The chemical problem at this site was one of mixed character: the target offered several positively charged arginines alongside a tyrosine, a methionine and some small residues, so a binder had to accommodate charged, polar and nonpolar groups on one face. The target was arf-GAP domain and FG repeat-containing protein 2-like from Clupeocephala, possibly just one domain of it.

Target sequence: MSNRKHRDNQEICARKVRELAQTGVNKHCFECNQPGVTYIDITVGCFVCTSCSGMLRGLNPPHRVKSISMTTFSQQEVEFLQNHGNEVNDRSTSSLHK

Starting minibinder, 77 residues: GPPAFPPLTDEDARDIANALSNRWLDENGIEEDDDEVFDIILRTARREMARHPGMELEEMGRRVLRVARRALRRALQ

The predicted pose of the binder on its target:
């Protein structure tokens, strides 16, 4: 069995994440509400901008953030994001702004 | 000056190497995974992260691909 099938599955997951990032309220950073999400806070399942991603990585304990364009995602991570996102994560649950 | 990003970790280096190796192989029409391509990118990422503490992850990924370009092209030979 070719290793290309494994890479194809990873590309499917990456495409699903990119599509989620452009869906509804996910298009604006969960933490600061600015347009243009580039990262995912995989700890809570929300989409954030570059600046907020750095702040989230600096928390104690730090959040795990993943670049939408520069990392890969497992099927479990995709399912987690599908069940969360910026709409499901109420603003009262903001990690930087409570 | 403005705050630097928290240091990238070895987990980030491996994430970058996985994504960039997949991208490189796909762009060059290569069906099989290539441990040499992955290793070239991973070593480059580790080195560039040490040289540039505080660089943002996506910026680092772009830099890693740029710096590794010659070695990656040689691996196609």
């Amino acid at each position: 069995m070719s290793n290309r099938k494994h890479r194809d599955n990873q590309e499917i997951c990456a495409r699903k994440v990119r599509e989620l990032a452009q869906t509804g309220v996910n298009k604006h950073c969960f933490e600061c509400n600015q347009p243009g999400v580039t990262y995912i806070d995989i700890t809570v399942g929300c989409f954030v901008c570059t600046s907020c991603s750095g702040m989230l990585r600096g928390l104690n304990p730090p959040h795990r953030v993943k670049s939408i364009s520069m990392t890969t995602f497992s099927q479990q991570e995709v399912e987690f994001l599908q069940n969360h996102g910026n709409e499901v994560n109420d603003r009262s649950t903001s990690s930087l702004h409570k | 000056g403005p705050p630097a990003f928290p240091p990238l970790t070895d987990e980030d280096a491996r994430d970058i190497a996985n994504a960039l190796s997949n991208r490189w192989l796909d762009e060059n029409g290569i069906e099989e995974d290539d441990d040499e391509v992955f290793d070239i990118i991973l070593r480059t990422a580790r080195r560039e992260m040490a040289r540039h503490p505080g660089m943002e992850l996506e910026e680092m990924g772009r830099r890693v691909l740029r710096v590794a370009r010659r070695a990656l092209r040689r691996a196609l030979q």

All structures and outcomes here came from computation, not from experiment. Each design was made from the best one so far, which I call the baseline. Replacements were always in the binder, and target residues are labelled as such.

## Design 1: Arg62 to Leu

Arg62, in helix 3, only grazed target Met70. The model's output for Arg62 to Leu was essentially unaltered binding. Leucine did settle against target Met70, but that nonpolar contact apparently added too little to matter, and the baseline kept its arginine.

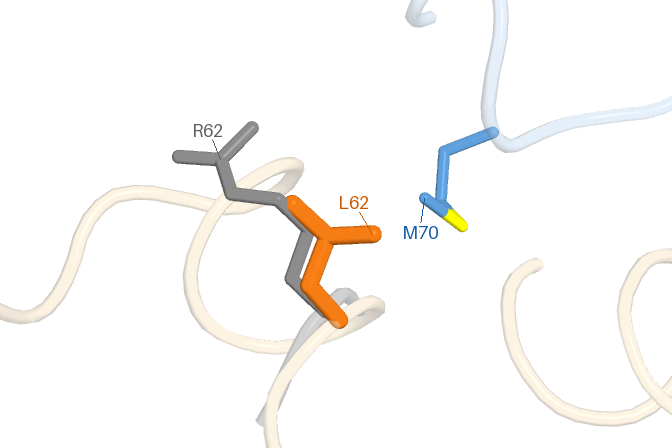
Arg62 to Leu beside target Met70, with the old side chain in gray, the new one in orange and the target in blue. Dashes in these pictures mark polar contacts in a single prediction; some don't hold up in repeat predictions, and the text doesn't count them.

## Design 2: Leu57 to Met

Leu57, also in helix 3, rested against target Tyr39 and Met70. Introducing Leu57 to Met improved predicted binding, and this became the baseline. Methionine lay against target Tyr39 and Ser67, while binder Glu31 gained a salt bridge to target Arg4. A flexible, unbranched side chain may have fitted this surface better than a branched one.

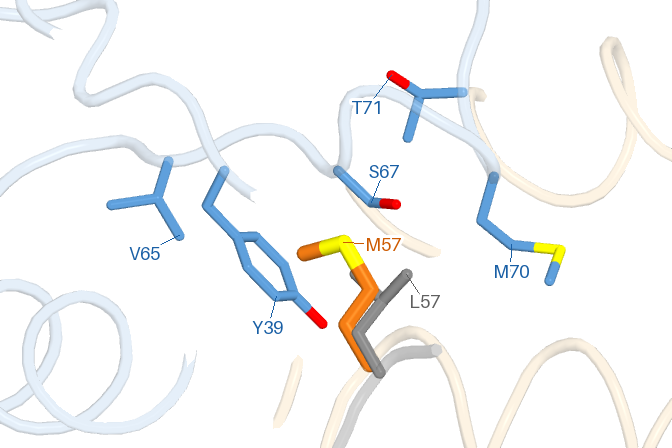
Leu57 to Met, with target Tyr39, Ser67 and Met70.

## Design 3: Glu11 to Gln, Met57 to Leu

Glu11 in helix 1 lay against target Arg64 and formed a salt bridge with it, while Met57 touched target Tyr39 and Ser67. With Glu11 to Gln and Met57 to Leu, computed binding went down against the baseline.

Gln11 hardly reached target Arg64, and Leu57 resumed its earlier contacts. New interactions from binder Asp26 and Glu31 to target Arg4 did not compensate. Leucine had already fared worse than methionine, so any separate cost of neutralizing Glu11 remained unknown.

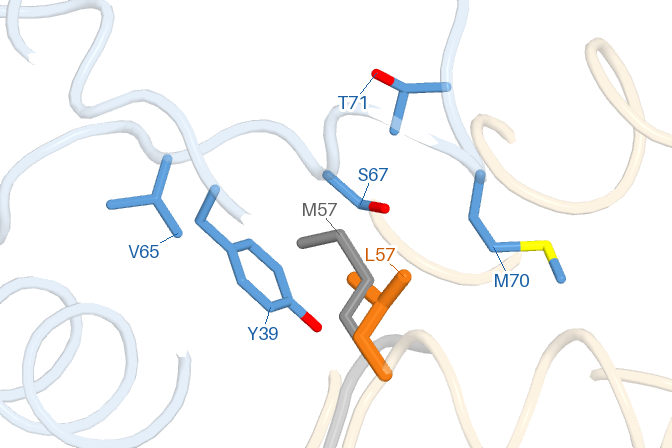
Met57 to Leu, with target Tyr39, Ser67 and Met70.

## Design 4: Asn22 to Glu

Asn22 in helix 1 leaned on target Arg7 and hydrogen-bonded to target Gln10. Asn22 to Glu came out as a predicted regression from the baseline. Glutamate still touched the arginine but formed no salt bridge, and the bond to target Gln10 disappeared, as did one from binder Asn18 to target Thr72. The neutral amide's hydrogen bond was probably worth more than an extra charge.

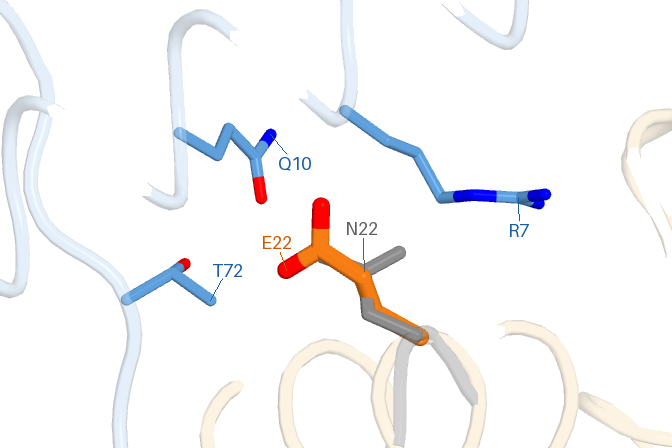
Asn22 to Glu, with target Arg7, Gln10 and Thr72.

## Design 5: Glu56 to Gln, Gly61 to Asn

The loop residue Glu56 touched target Tyr39 and Thr50, hydrogen-bonding to the tyrosine, and Gly61 in helix 3 brushed target Met70. The variant with Glu56 to Gln and Gly61 to Asn lost a great deal of predicted affinity. The binder could no longer be placed reliably on the target, leaving no contacts to interpret. Crowding at position 61 or the lost charge at 56 could have been responsible.

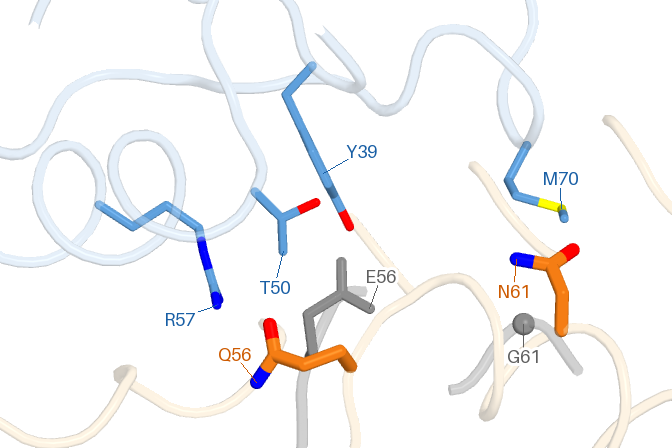
Glu56 to Gln and Gly61 to Asn, with target Tyr39, Thr50, Arg57 and Met70.

## Design 6: Glu58 to Trp

Glu58 in helix 3 contacted target Tyr39, Ser67 and Met70, with hydrogen bonds to target Ser67 and Ser69 and a backbone bond to the tyrosine. For Glu58 to Trp, the model returned about the same binding, so the baseline stood.

Tryptophan kept the backbone bond and the interactions with target Ser69 and Met70, and binder Met57 picked up target Lys66. These may have offset the lost packing on target Tyr39 and the lost hold on target Ser67.

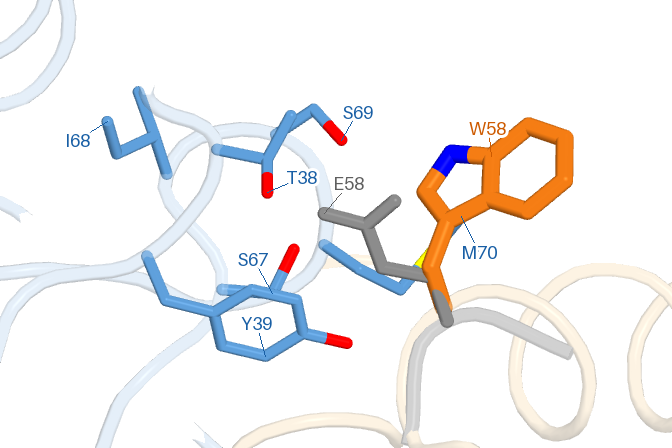
Glu58 to Trp, with target Tyr39, Ser67, Ser69 and Met70.

## Design 7: Phe5 to Met

Phe5, in the N-terminal loop, lay across Thr50 and Gly54 of a target helix. Putting in Phe5 to Met brought a decline in modelled binding. Methionine reached only target Gly54. Glycine leaves a flat, open spot on a helix, and a broad ring plausibly spanned that spot and the neighbouring threonine better.

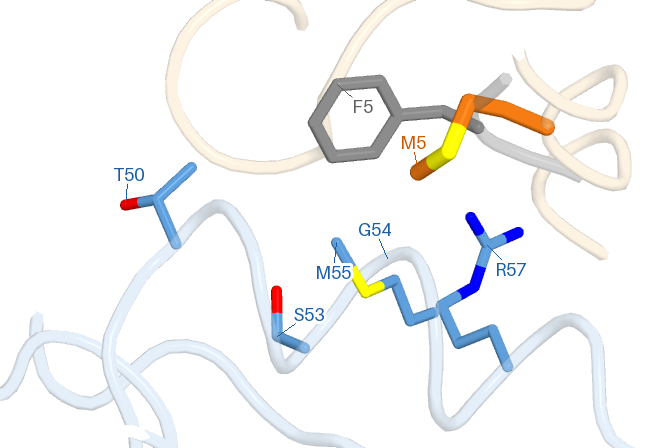
Phe5 to Met, with target Thr50, Ser53 and Gly54.

## Design 8: Phe5 to Ala

Phe5 to Ala swapped the same ring on target Thr50 and Gly54 for a methyl group. Predicted binding fell below the baseline. Alanine touched only the glycine, and the salt bridge from binder Glu31 to target Arg4 was lost. Both replacements gave up target Thr50, supporting the idea that the ring's reach mattered.

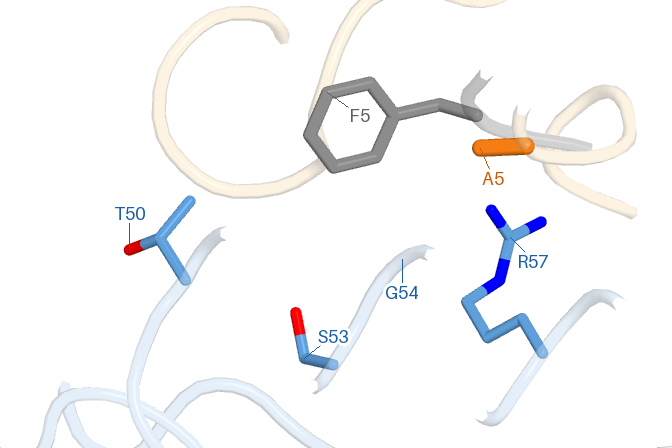
Phe5 to Ala, with target Thr50, Ser53, Gly54 and Arg57.

## Design 9: Asp15 to Ser, Glu32 to Asp

Asp15 in helix 1 formed a salt bridge with target Arg64 and touched target Thr71, whereas the loop residue Glu32 skimmed target Asn3 and Arg7. Together, Asp15 to Ser and Glu32 to Asp were a large computed step back.

Ser15 kept the threonine contact without the salt bridge, and Asp32 made no lasting contact. Binder Met57 gained interactions, but binder Phe5, Glu11 and Asn18 each lost one. The missing ion pair was a reasonable suspect, although neither replacement was tested alone.

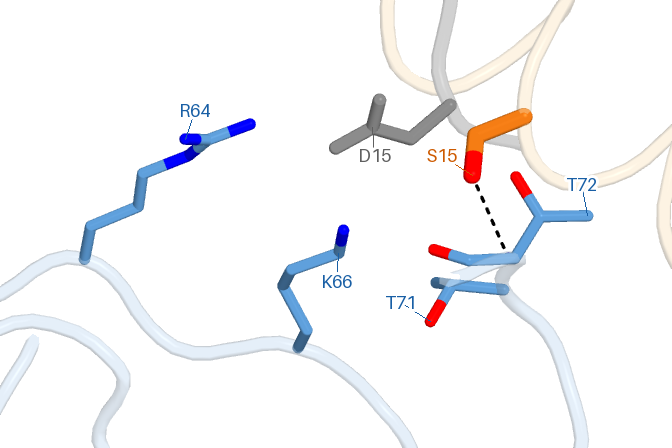
Asp15 to Ser, with target Arg64, Lys66, Thr71 and Thr72.

## Design 10: Asp15 to Glu

Asp15 to Glu lengthened the acid that met target Arg64 and Thr71. This variant lost predicted affinity. Glutamate kept both contacts and added a salt bridge to target Lys66. Elsewhere, binder Phe5 gained target Ser51 and binder Glu31 lost its bridge to target Arg4. The contacts did not clearly explain the decline, but charge alone was evidently not enough.

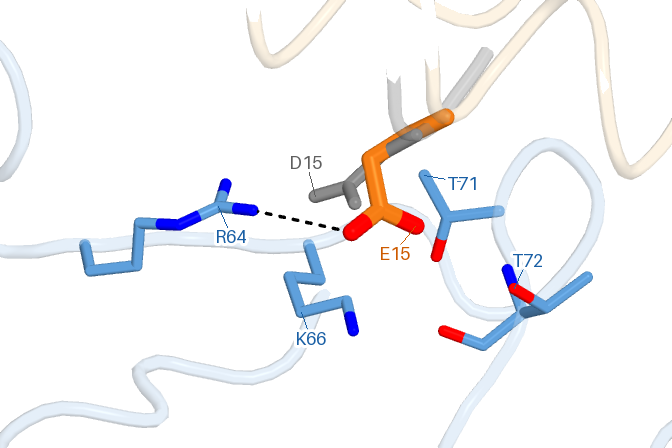
Asp15 to Glu, with target Arg64, Lys66 and Thr71.

## Design 11: Glu31 to Lys, Met57 to Pro

Glu31, in a loop, paired with target Arg4 and hydrogen-bonded through its backbone to target Arg7. Met57 sat on target Tyr39 and Ser67. The model's result for Glu31 to Lys with Met57 to Pro was severely impaired binding, and no trustworthy bound arrangement emerged. Lysine may have been repelled by the arginines, or proline may have disturbed helix 3; the effects could not be separated.

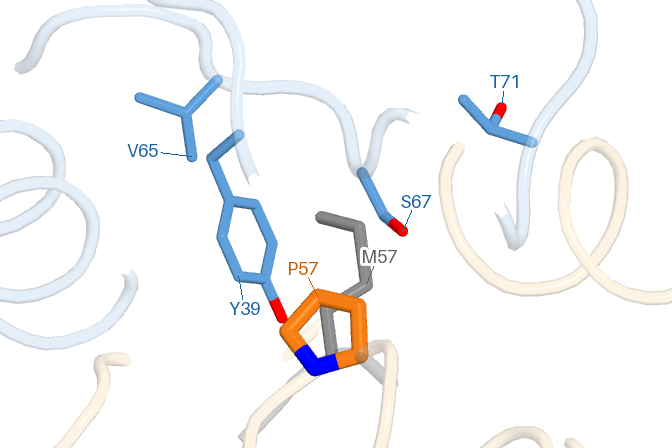
Met57 to Pro, with target Tyr39, Val65, Ser67 and Thr71.

## Design 12: Leu25 to Lys

Leu25 in helix 1 lay along target Arg7. Introducing Leu25 to Lys gave no real shift in expected binding, and it was not kept. Lysine preserved the packing, presumably through its hydrocarbon stem, but brought like charges together, and binder Glu31 and Asp33 lost their bonds to that arginine. Why this cost so little was unclear.

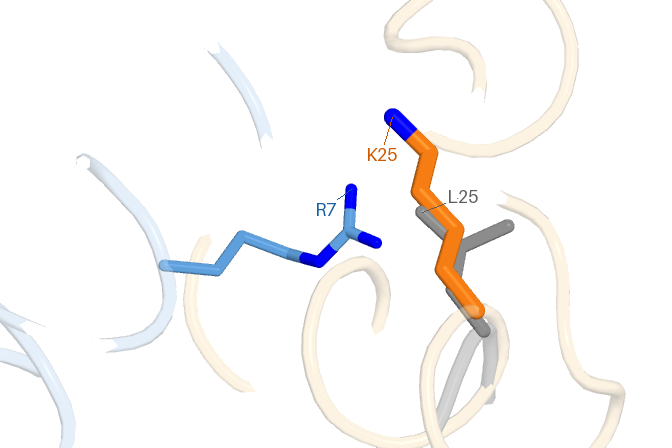
Leu25 to Lys beside target Arg7.

## Design 13: Pro6 to Asp

Pro6, in the N-terminal loop, nestled against target Gly54 and Arg57, with a backbone hydrogen bond to the arginine. With Pro6 to Asp, modelled binding was down on the baseline. Only the backbone bond survived, and binder Phe5 slipped off target Thr50. Proline's ring probably supplied both packing surface and stiffness.

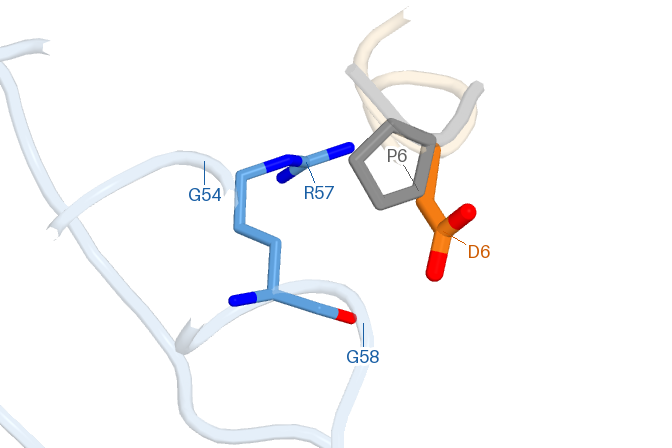
Pro6 to Asp, with target Gly54, Arg57 and Gly58.

## Design 14: Asp12 to Glu

In this baseline, Asp12 of helix 1 made only glancing contact with target Arg57, Arg64 and Val65. Asp12 to Glu registered no clear predicted change and was not carried forward. The longer acid formed a salt bridge with target Arg57, while binder Met57 lost target Ser67, so gain and loss may have cancelled.

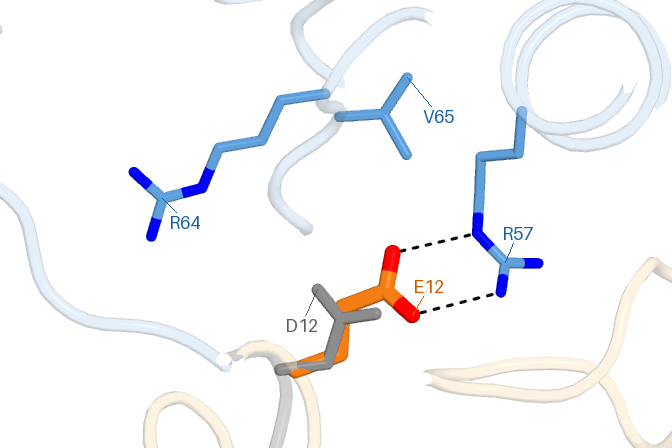
Asp12 to Glu, with target Arg57, Arg64 and Val65.

## Design 15: Arg62 to Trp

Arg62 in helix 3 still had only marginal contact with target Met70. The Arg62 to Trp variant gained predicted affinity and became the baseline, retaining Met57.

Tryptophan pressed against target Met70, although binder Arg23 lost its bond to the backbone of target Ser69, and binder Glu58 lost its packing on target Tyr39 and its bond to target Ser67. Leucine had reached the same methionine without benefit, suggesting that the larger ring, or its attraction to sulfur, made the difference.

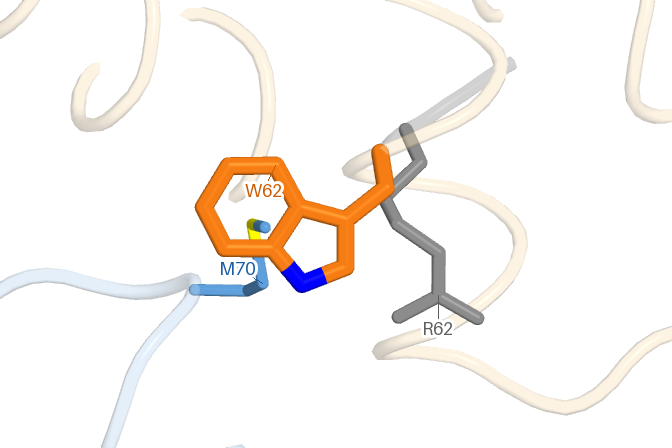
Arg62 to Trp beside target Met70.

## Design 16: Ile16 to Met, Glu58 to Asp

Ile16 in helix 1 just brushed target Met70. Glu58 now rested on that methionine, hydrogen-bonding to target Ser69 and, through its backbone, to target Tyr39. For Ile16 to Met with Glu58 to Asp, the model reported improved binding, and both entered the baseline.

Met16 remained peripheral. Asp58 kept the backbone bond and methionine contact, packed against target Tyr39, and hydrogen-bonded to target Tyr39 and Ser67 in place of Ser69. Binder Asp12 and Arg23 regained bonds to target Arg57 and Ser69, respectively. The shorter acid may have suited the nearby hydroxyls, but Met16 could also have contributed.

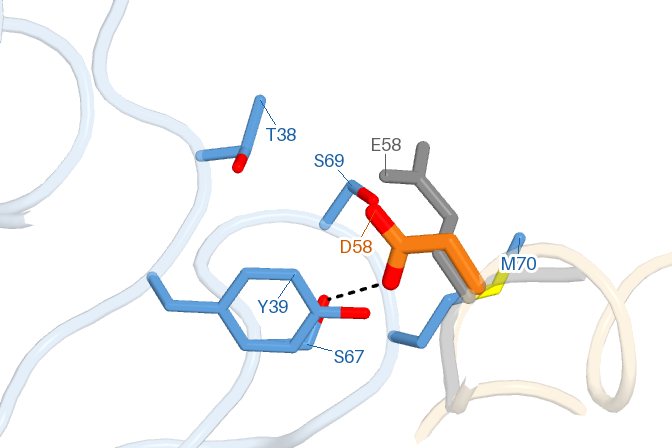
Glu58 to Asp, with target Tyr39, Ser67, Ser69 and Met70.

## Design 17: Leu76 to Phe

Leu76, near the end of helix 3, had no persistent contact with the target. Introducing Leu76 to Phe left computed binding about level, and leucine stayed. Phenylalanine was also away from the interface, which likely explained the tolerance, although binder Asp12 lost its bridge to target Arg57.

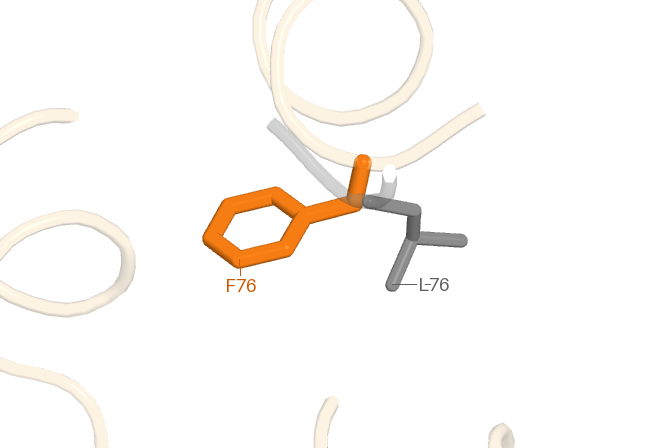
Leu76 to Phe, with no target residue near enough to draw.

## Design 18: Pro6 to Ala

Pro6 to Ala removed the ring that sat against target Gly54 and Arg57. Predicted binding dropped relative to the baseline. Alanine kept the packing and backbone bond with the arginine but lost the glycine, and a new backbone bond from binder Met57 to target Tyr39 did not make up for it. As with aspartate, poorer coverage of target Gly54 and a looser loop were plausible causes.

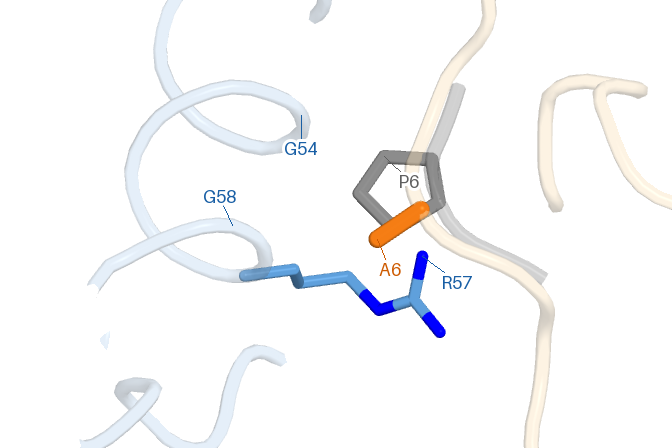
Pro6 to Ala, with target Gly54, Arg57 and Gly58.

## Design 19: Asn18 to Ser

Asn18 in helix 1 by now scarcely reached target Thr72. Asn18 to Ser amounted to no appreciable change in predicted binding and was not adopted. Serine's contact was equally faint, suggesting that either small polar residue sufficed at this edge.

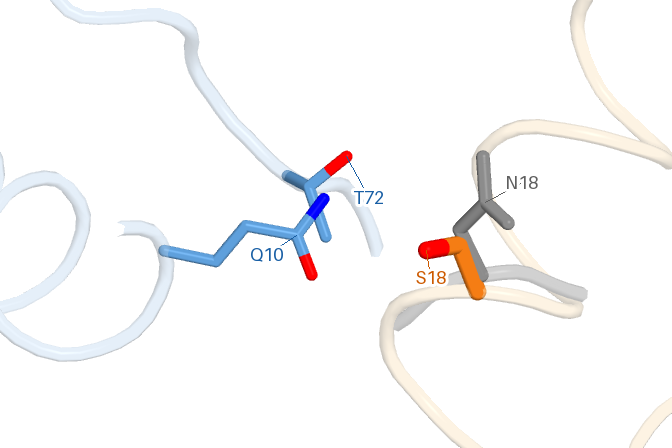
Asn18 to Ser, with target Gln10 and Thr72.

## What the predictions favored

Design 16 was the best overall, carrying Ile16 to Met, Leu57 to Met, Glu58 to Asp and Arg62 to Trp. Its predicted binding was far better than the starting design's, and its interface was modelled with confidence.

Final sequence: GPPAFPPLTDEDARDMANALSNRWLDENGIEEDDDEVFDIILRTARREMARHPGMEMDEMGWRVLRVARRALRRALQ

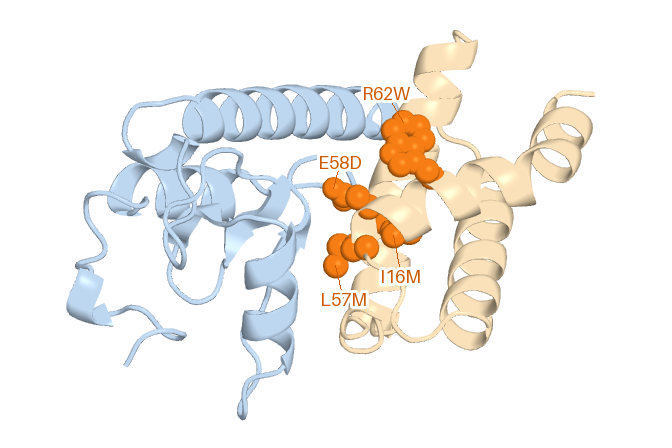
The whole final complex, with the target in pale blue, the binder in pale orange and the side chains that differ from the start as orange spheres.

Around target Tyr39, Ser67 and Met70, the predictions favored a flexible methionine at binder position 57 and a large aromatic at 62, each over leucine. A short acid at 58 was favored in combination with Met16. Over target Thr50, Gly54 and Arg57, they preferred the rings of binder Phe5 and Pro6 to every alternative tried.

The target's arginines were met largely by acids: binder Glu11, Asp12 and Asp15 at target Arg64, Asp12 also at target Arg57, and binder Asp26 and Asp33 at target Arg7. Placement appeared to count for more than added charge, since binder position 15 did better with aspartate than glutamate, and position 22 with an amide bonded to target Gln10.

The predictions argued against replacing the N-terminal rings or adding acids merely because an arginine was near. The largest computed losses came from paired replacements that removed or reversed an interface acid at binder position 15, 31 or 56, two of which also put proline at 57 or asparagine at 61. Those combinations were the ones most worth avoiding, though the blame within each pair remained unresolved.